# Mutating a minibinder against an archaeal HicB antitoxin

The target is an archaeal HicB family antitoxin from a type II toxin-antitoxin system, possibly a single domain of it.

Target sequence: MSKFTAYIERDPETGFYVAVVPGIPGAHTQAETLDELQKNITEVVELCIGEMDPRTRKLLPEFIGIQQIEVSV

Starting binder, 88 residues: MKKSREIVKAVIQIMSEANSPNPRGQVRTIEEMVEAVVEIAGDDPDAEELVEEVREILEEARENPRNASKLLLKVLKAAVKFKREEDQ

This is the structural model for those sequences.
Amino acid sequence: MSKFTAYIERDPETGFYVAVVPGIPGAHTQAETLDELQKNITEVVELCIGEMDPRTRKLLPEFIGIQQIEVSV
Amino acid sequence: MKKSREIVKAVIQIMSEANSPNPRGQVRTIEEMVEAVVEIAGDDPDAEELVEEVREILEEARENPRNASKLLLKVLKAAVKFKREEDQ
């Protein structure tokens, strides 16, 4: 079983939760609840990974961490 | 390349280029996916059930745009299932 990191945000216009797994084409979805989102993103990633070229899949970057940065705007 | 592989590749490519979070944007993505399925399938008799299924999913999405993200996933599942059955 492989682990993937989903980046989750809430869309301010619709209130939907949006998930994306960077580096996997098509690996994004949305849902009205976090429980639905977890189910949807898991299934989307499984399907997209299963259709990914094996050589491309082998080159997927390693997850190291997440940092928030503070900028002057 | 087999038509089933072309269909799955096209569907995933359309999904990867889509970035609209709202329900109507999701419906438009489904429209593109279904158009690609129909175009690639042509008159292939093996793809008739897939074409019928994805057309029904699109109609449901147009009637219920707030369900579009679930229905988009159903189109992907149908395409992948078709490819995997053809590969057997």

The target's site spans a helical face (Asn40 to Glu51), strands (including Glu9, Asp11, Phe16 and His28 to Gln30) and loops (including Pro25, Gly26 and Glu32). All structures and binding changes here are computed, not measured. Each step mutates the parent, the best binder so far, and is compared with it.

## 1. S69L/K77E

In binder helix 4, Ser69 rests against target Gln30 and Lys77 forms a salt bridge with target Glu43. Computed binding drops sharply, leaving no reliable model of the complex. Glu77 may repel Glu43, though Leu69 could also contribute.

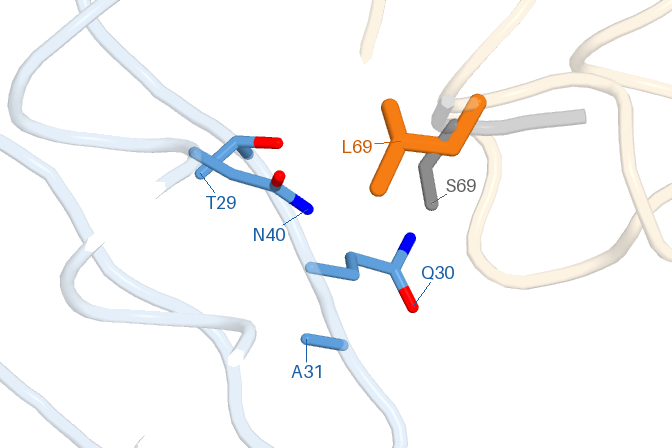
S69L near target Thr29, Gln30 and Asn40, with the old side chain gray, the new one orange and target residues blue. The close-ups each come from a single predicted structure, whose polar contacts are dashed; a bond that most other predictions lack is treated as absent in the text.

## 2. S69N/K83R

Binder Ser69 contacts target Gln30, while binder Lys83 pairs with target Glu51. Computed binding holds level, and the parent stays. Asn69 hydrogen-bonds to the Gln30 backbone and Arg83 keeps the salt bridge, so the chemistry is largely conserved.

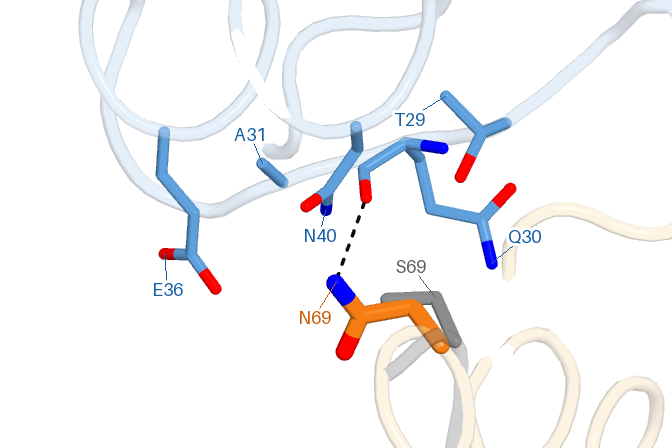
S69N with target Thr29, Gln30, Glu36 and Asn40.

## 3. K83M

This mutation replaces the binder lysine that bridges to target Glu51 with a neutral chain of similar length. Computed binding goes down. Met83 still touches Glu51, but the salt bridge is gone, as is binder Val80's contact there. The positive charge appears to matter.

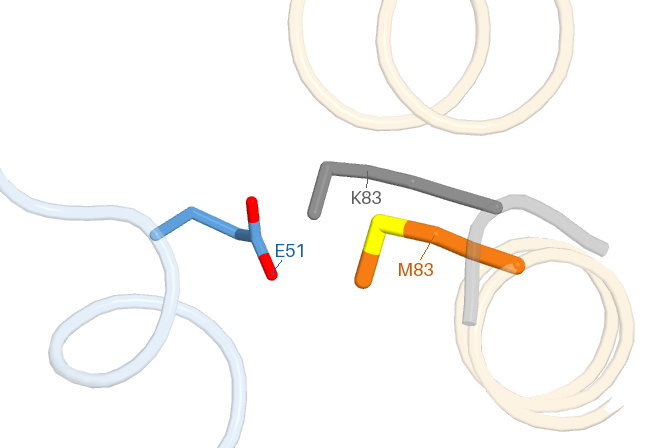
K83M beside target Glu51.

## 4. N22E/K70H/R84A

Binder Asn22 grazes target Thr14 and Gln30; in helix 4, Lys70 and Arg84 pair with target Glu36 and Glu51, respectively. The result is lower computed binding. His70 hydrogen-bonds to Glu36, Ala84 loses the target, and Glu22 only brushes Thr14. Losing salt bridges while adding negative charge probably suits this acidic surface poorly.

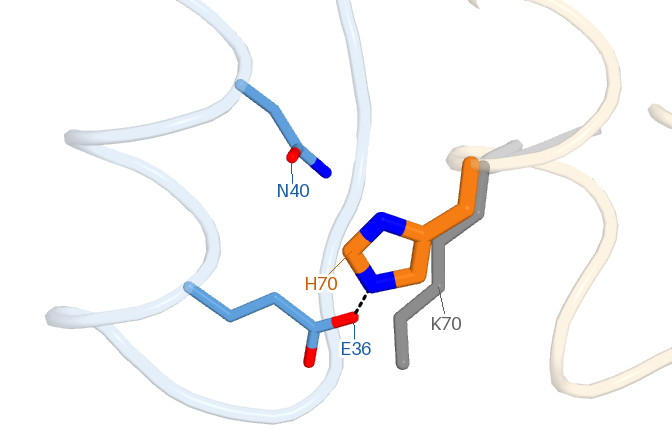
K70H with target Glu36 and Asn40.

## 5. A18S/D43G

Both are binder loop positions: Ala18 brushes target His28, and Asp43 has no lasting target contact. Computed binding is essentially unchanged, and neither mutation is kept. Ser18 and Gly43 remain as peripheral as their predecessors.

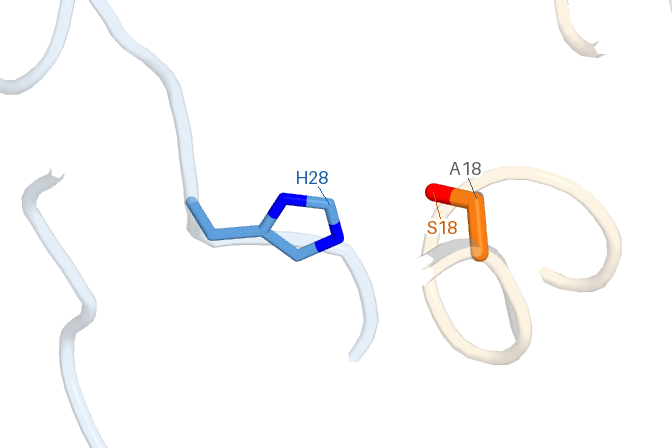
A18S beside target His28.

## 6. A18S

Binder Ala18, at the fringe of target His28, now changes alone. Again computed binding stays flat and the parent stands. The added hydroxyl seems to find no partner.

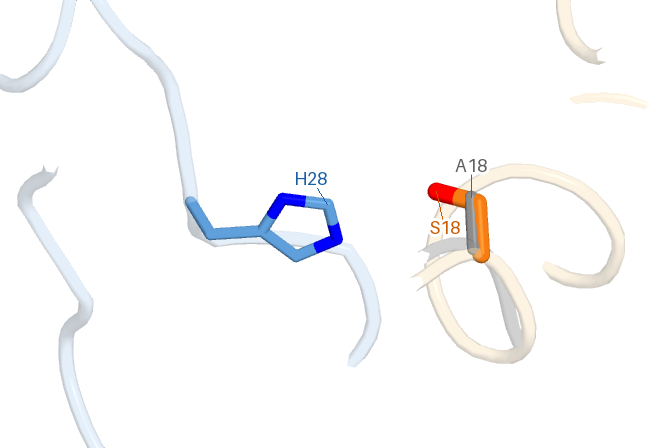
The single mutation A18S with target His28.

## 7. V8A/R66M/V80L

Binder Val8 (helix 1) and Val80 (helix 4) flank target Glu51, with Val80 also meeting Leu47. The binder's loop residue Arg66 lies against target Phe16 and pairs with Glu32. Computed binding falls steeply, and the binder's placement becomes uncertain. Lost charge or ill-fitting hydrophobic side chains could be responsible.

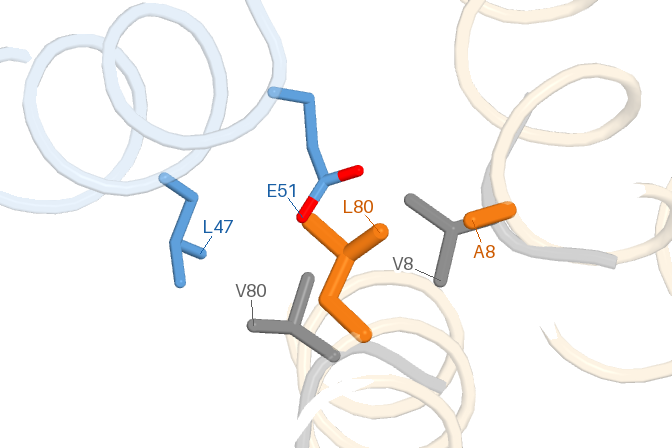
V80L and V8A near target Leu47 and Glu51.

## 8. S20P/P21L/L76I

In the binder, Ser20 skims target Gln30, Pro21 touches target Asp11 and makes a backbone hydrogen bond to Gln30, and Leu76 meets target Leu47. Down goes computed binding. Pro20 reaches target Val20 and His28, and Ile76 retains Leu47, but Leu21 merely grazes Glu9. The lost backbone bond may outweigh the new packing.

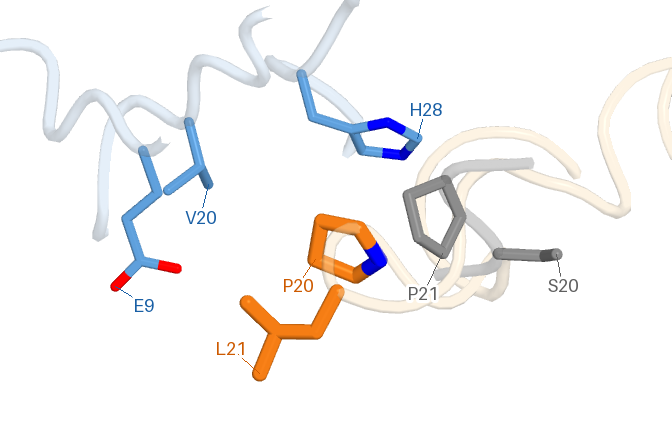
P21L and S20P with target Glu9, Val20 and His28, the old binder overlaid on the new pose.

## 9. L73E

Leu73, in binder helix 4, nestles against target Glu43 and Val44. Computed binding goes down by a large margin. Glu73 still touches Val44 but brings its negative charge close to Glu43, so repulsion and lost hydrophobic character are the likely costs.

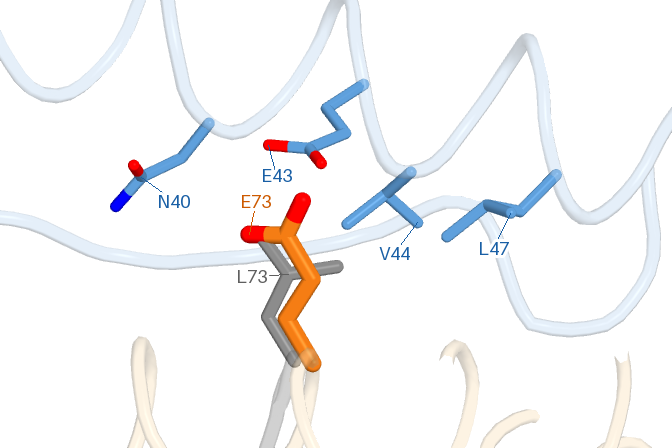
L73E among target Asn40, Glu43, Val44 and Leu47.

## 10. M15L/S69Q

Met15, in binder helix 1, covers target Gly26 and makes a backbone hydrogen bond to His28; binder Ser69 adjoins target Gln30. The pair lowers computed binding. Leu15 preserves its contacts and Gln69 hydrogen-bonds to target Thr29, yet binder Arg66 leaves target Phe16 and binder Leu73 leaves target Glu43. The longer glutamine may displace its neighbors.

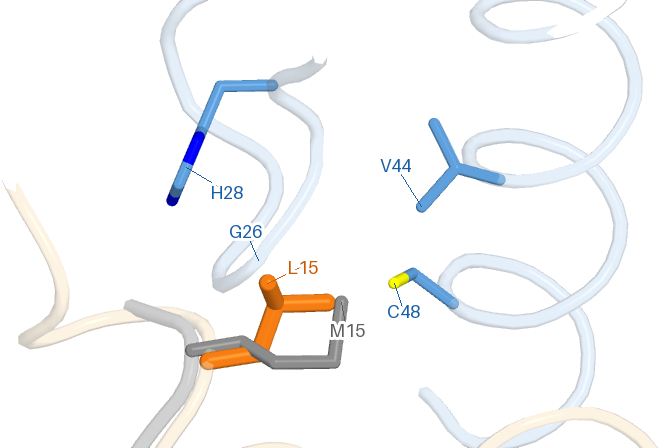
M15L with target Gly26, His28, Val44 and Cys48.

## 11. V80F

Binder Val80 sits against target Leu47 and Glu51. With phenylalanine, computed binding declines. The ring keeps both partners, but binder Arg66, Leu73 and Leu76 lose contact with target Phe16, Val44 and Leu47, respectively. Its bulk probably levers helix 4 away.

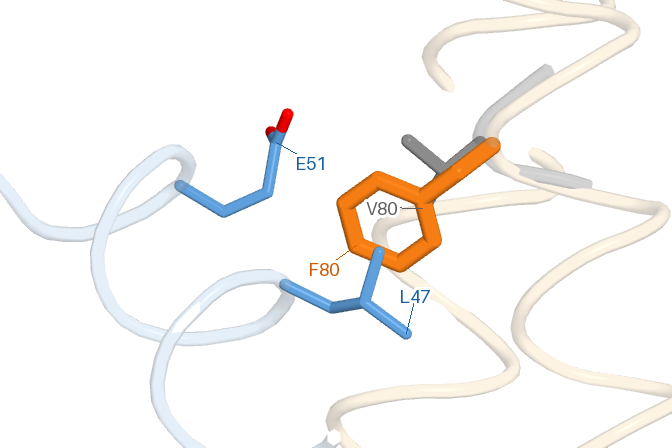
V80F beside target Leu47 and Glu51.

## 12. A18K/P23T/V80E

Binder Ala18 and Pro23 lightly touch target His28 and Thr14, respectively, while binder Val80 meets target Leu47 and Glu51. Computed binding plunges, and no dependable pose emerges. An acid beside Leu47 and Glu51 is a plausible cause, though not an isolated one.

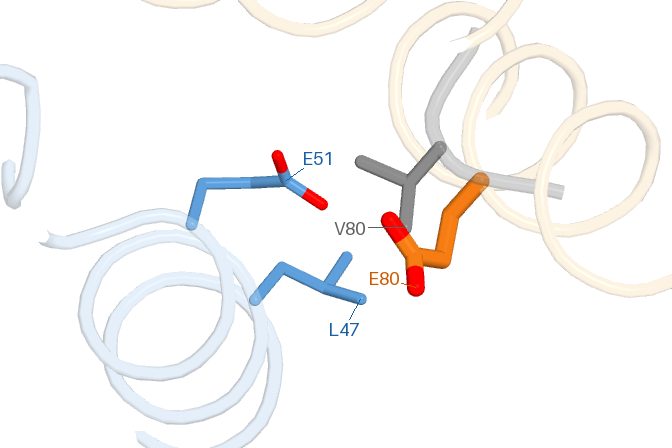
V80E beside target Leu47 and Glu51.

## 13. M15K/N19K

Binder Met15 lies over target Gly26, its backbone bonded to His28; the binder's loop residue Asn19 makes no consistent target contact. Computed binding goes up, and this design becomes the parent. Lys15 keeps the old contacts and adds hydrogen bonds to the Gly26 and His28 backbone, presumably through its amine. Lys19 remains free, although its charge could also help near an acidic target.

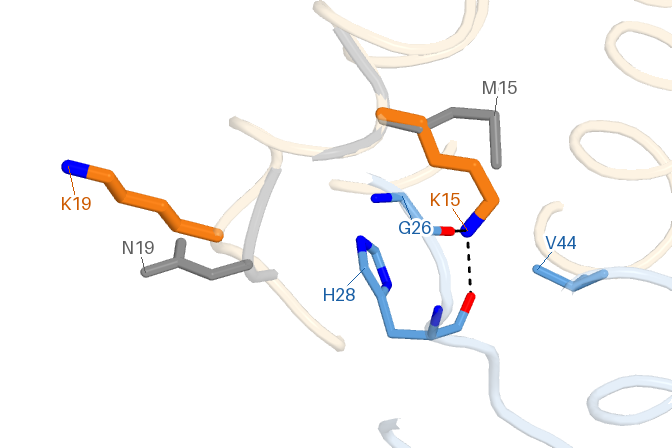
M15K and N19K, with target Gly26, His28 and Val44.

## 14. D46E

Asp46, in binder helix 3, lies away from the target. Computed binding shows no real change, so the mutation is dropped. Glu46 carries the same charge and is equally uninvolved.

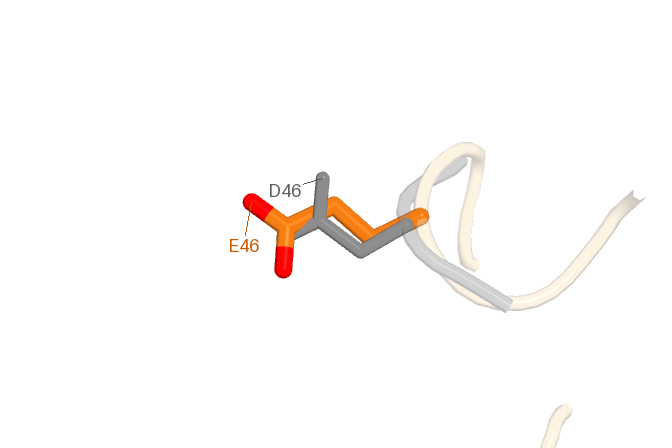
D46E, with no target residue close enough to draw.

## 15. A18L/R66K/L73F

Binder Ala18 skims target His28, binder Arg66 engages target Phe16 and Glu32, and binder Leu73 contacts target Asn40, Glu43 and Val44. A large fall in computed binding follows. Leu18 settles against His28 and Phe73 trades Asn40 for Leu47, but Lys66 detaches. Binder Gln26 and Lys70 also lose packing. Lysine may be a poor substitute for arginine's flat guanidinium, or the ring may shift the helix.

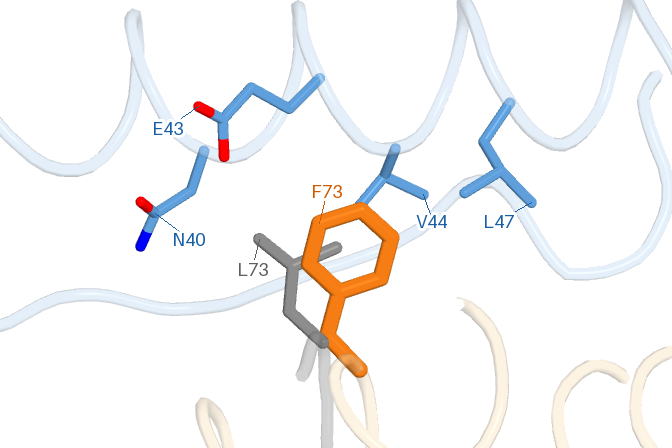
L73F among target Asn40, Glu43, Val44 and Leu47.

## 16. K15R/P23A

Binder Lys15 hydrogen-bonds to the backbone of target Gly26 and His28, and binder Pro23 brushes target Thr14 and Phe16. Computed binding goes down. Arg15 keeps the hydrogen bonds but no longer lies snugly against Gly26, Ala23 loses the target, and binder Gln26 and Lys70 lose packing. Either arginine's fit or the loss of proline's rigidity could explain this.

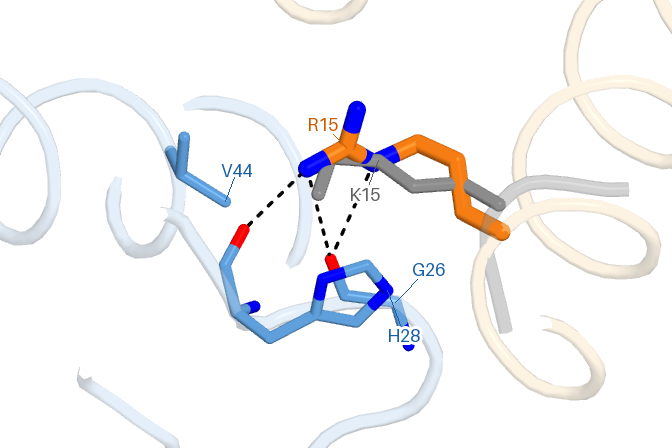
K15R with target Gly26, His28 and Val44.

## 17. K77R

Binder Lys77 leans against target Glu43 and forms a salt bridge with it. Arginine raises computed binding and is carried forward. The bridge persists while the packing disappears, so the contacts do not explain the gain. Guanidinium may simply pair better with this carboxylate.

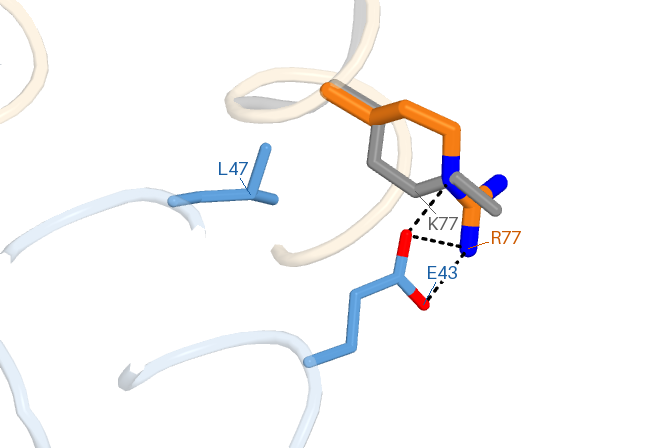
K77R with target Glu43 and Leu47.

## 18. K9Q/P21R/K70Y

Binder Lys9 has no stable target contact, binder Pro21 touches target Asp11 and bonds to Gln30 through the backbone, and binder Lys70 pairs with target Glu36. Computed binding rises, and all three mutations are kept. Arg21 forms salt bridges with target Glu9 and Asp11, lies against Val18 and Gln30, and preserves the backbone bond. Binder Ser69 gains a hydrogen bond to target Thr29. Gln9 only grazes target Glu51, and Tyr70 gives up the bridge to brush target Asn40. Arg21 is the likeliest contributor, though it is never tested alone.

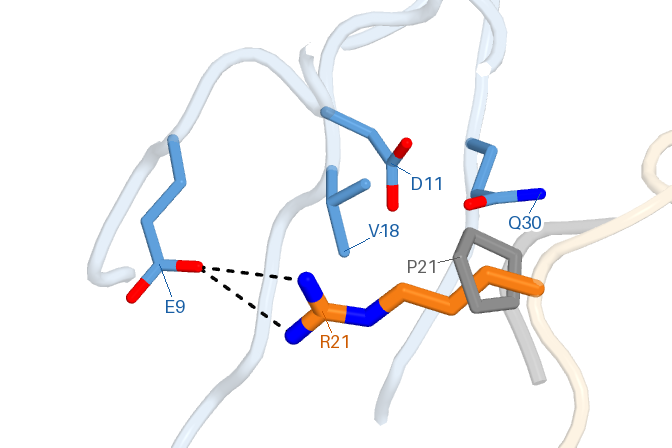
P21R with target Glu9, Asp11, Val18 and Gln30.

## The resulting design

The best design carries K9Q/M15K/N19K/P21R/K70Y/K77R. Its computed binding is far above that of the start, and its interface is predicted with confidence.

Final sequence: MKKSREIVQAVIQIKSEAKSRNPRGQVRTIEEMVEAVVEIAGDDPDAEELVEEVREILEEARENPRNASYLLLKVLRAAVKFKREEDQ

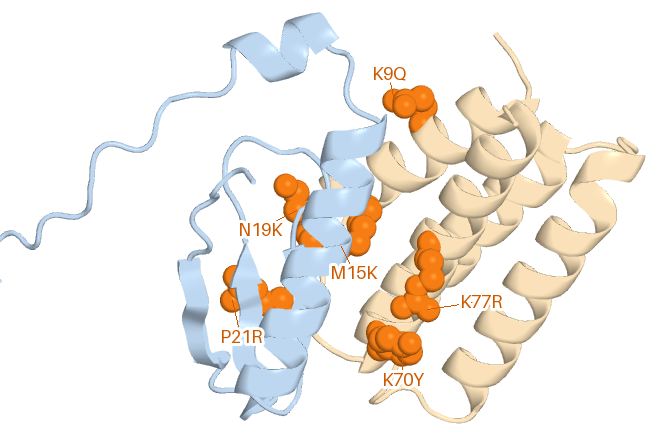
The final complex, target pale blue and binder pale orange, with side chains that differ from the start as orange spheres.

## What the target wants

The predictions favor positive binder side chains facing the target's acids: Arg21 at Glu9 and Asp11, Arg66 at Glu32 and Phe16, Arg77 at Glu43, and Lys83 and Arg84 at Glu51. Single mutations support this at positions 77 and 83; elsewhere the evidence comes from combinations. The bridge from binder position 70 appears dispensable.

They also favor moderately sized aliphatic residues, binder Leu73, Leu76 and Val80, against target Val44 and Leu47, with binder Val8 and Ile12 near target Glu51. Along the target's Gly26 to Gln30 stretch, the preferred design has Lys15 bonding to the backbone, a small polar residue at 69, and intact backbone hydrogen bonds from binder positions 15 and 21.

The predictions argue against an acid at binder position 73, and probably at 77 and 80. Also best avoided are a neutral residue at 83, an aromatic ring at 80 and, less certainly, a ring at 73 or replacement of Arg66.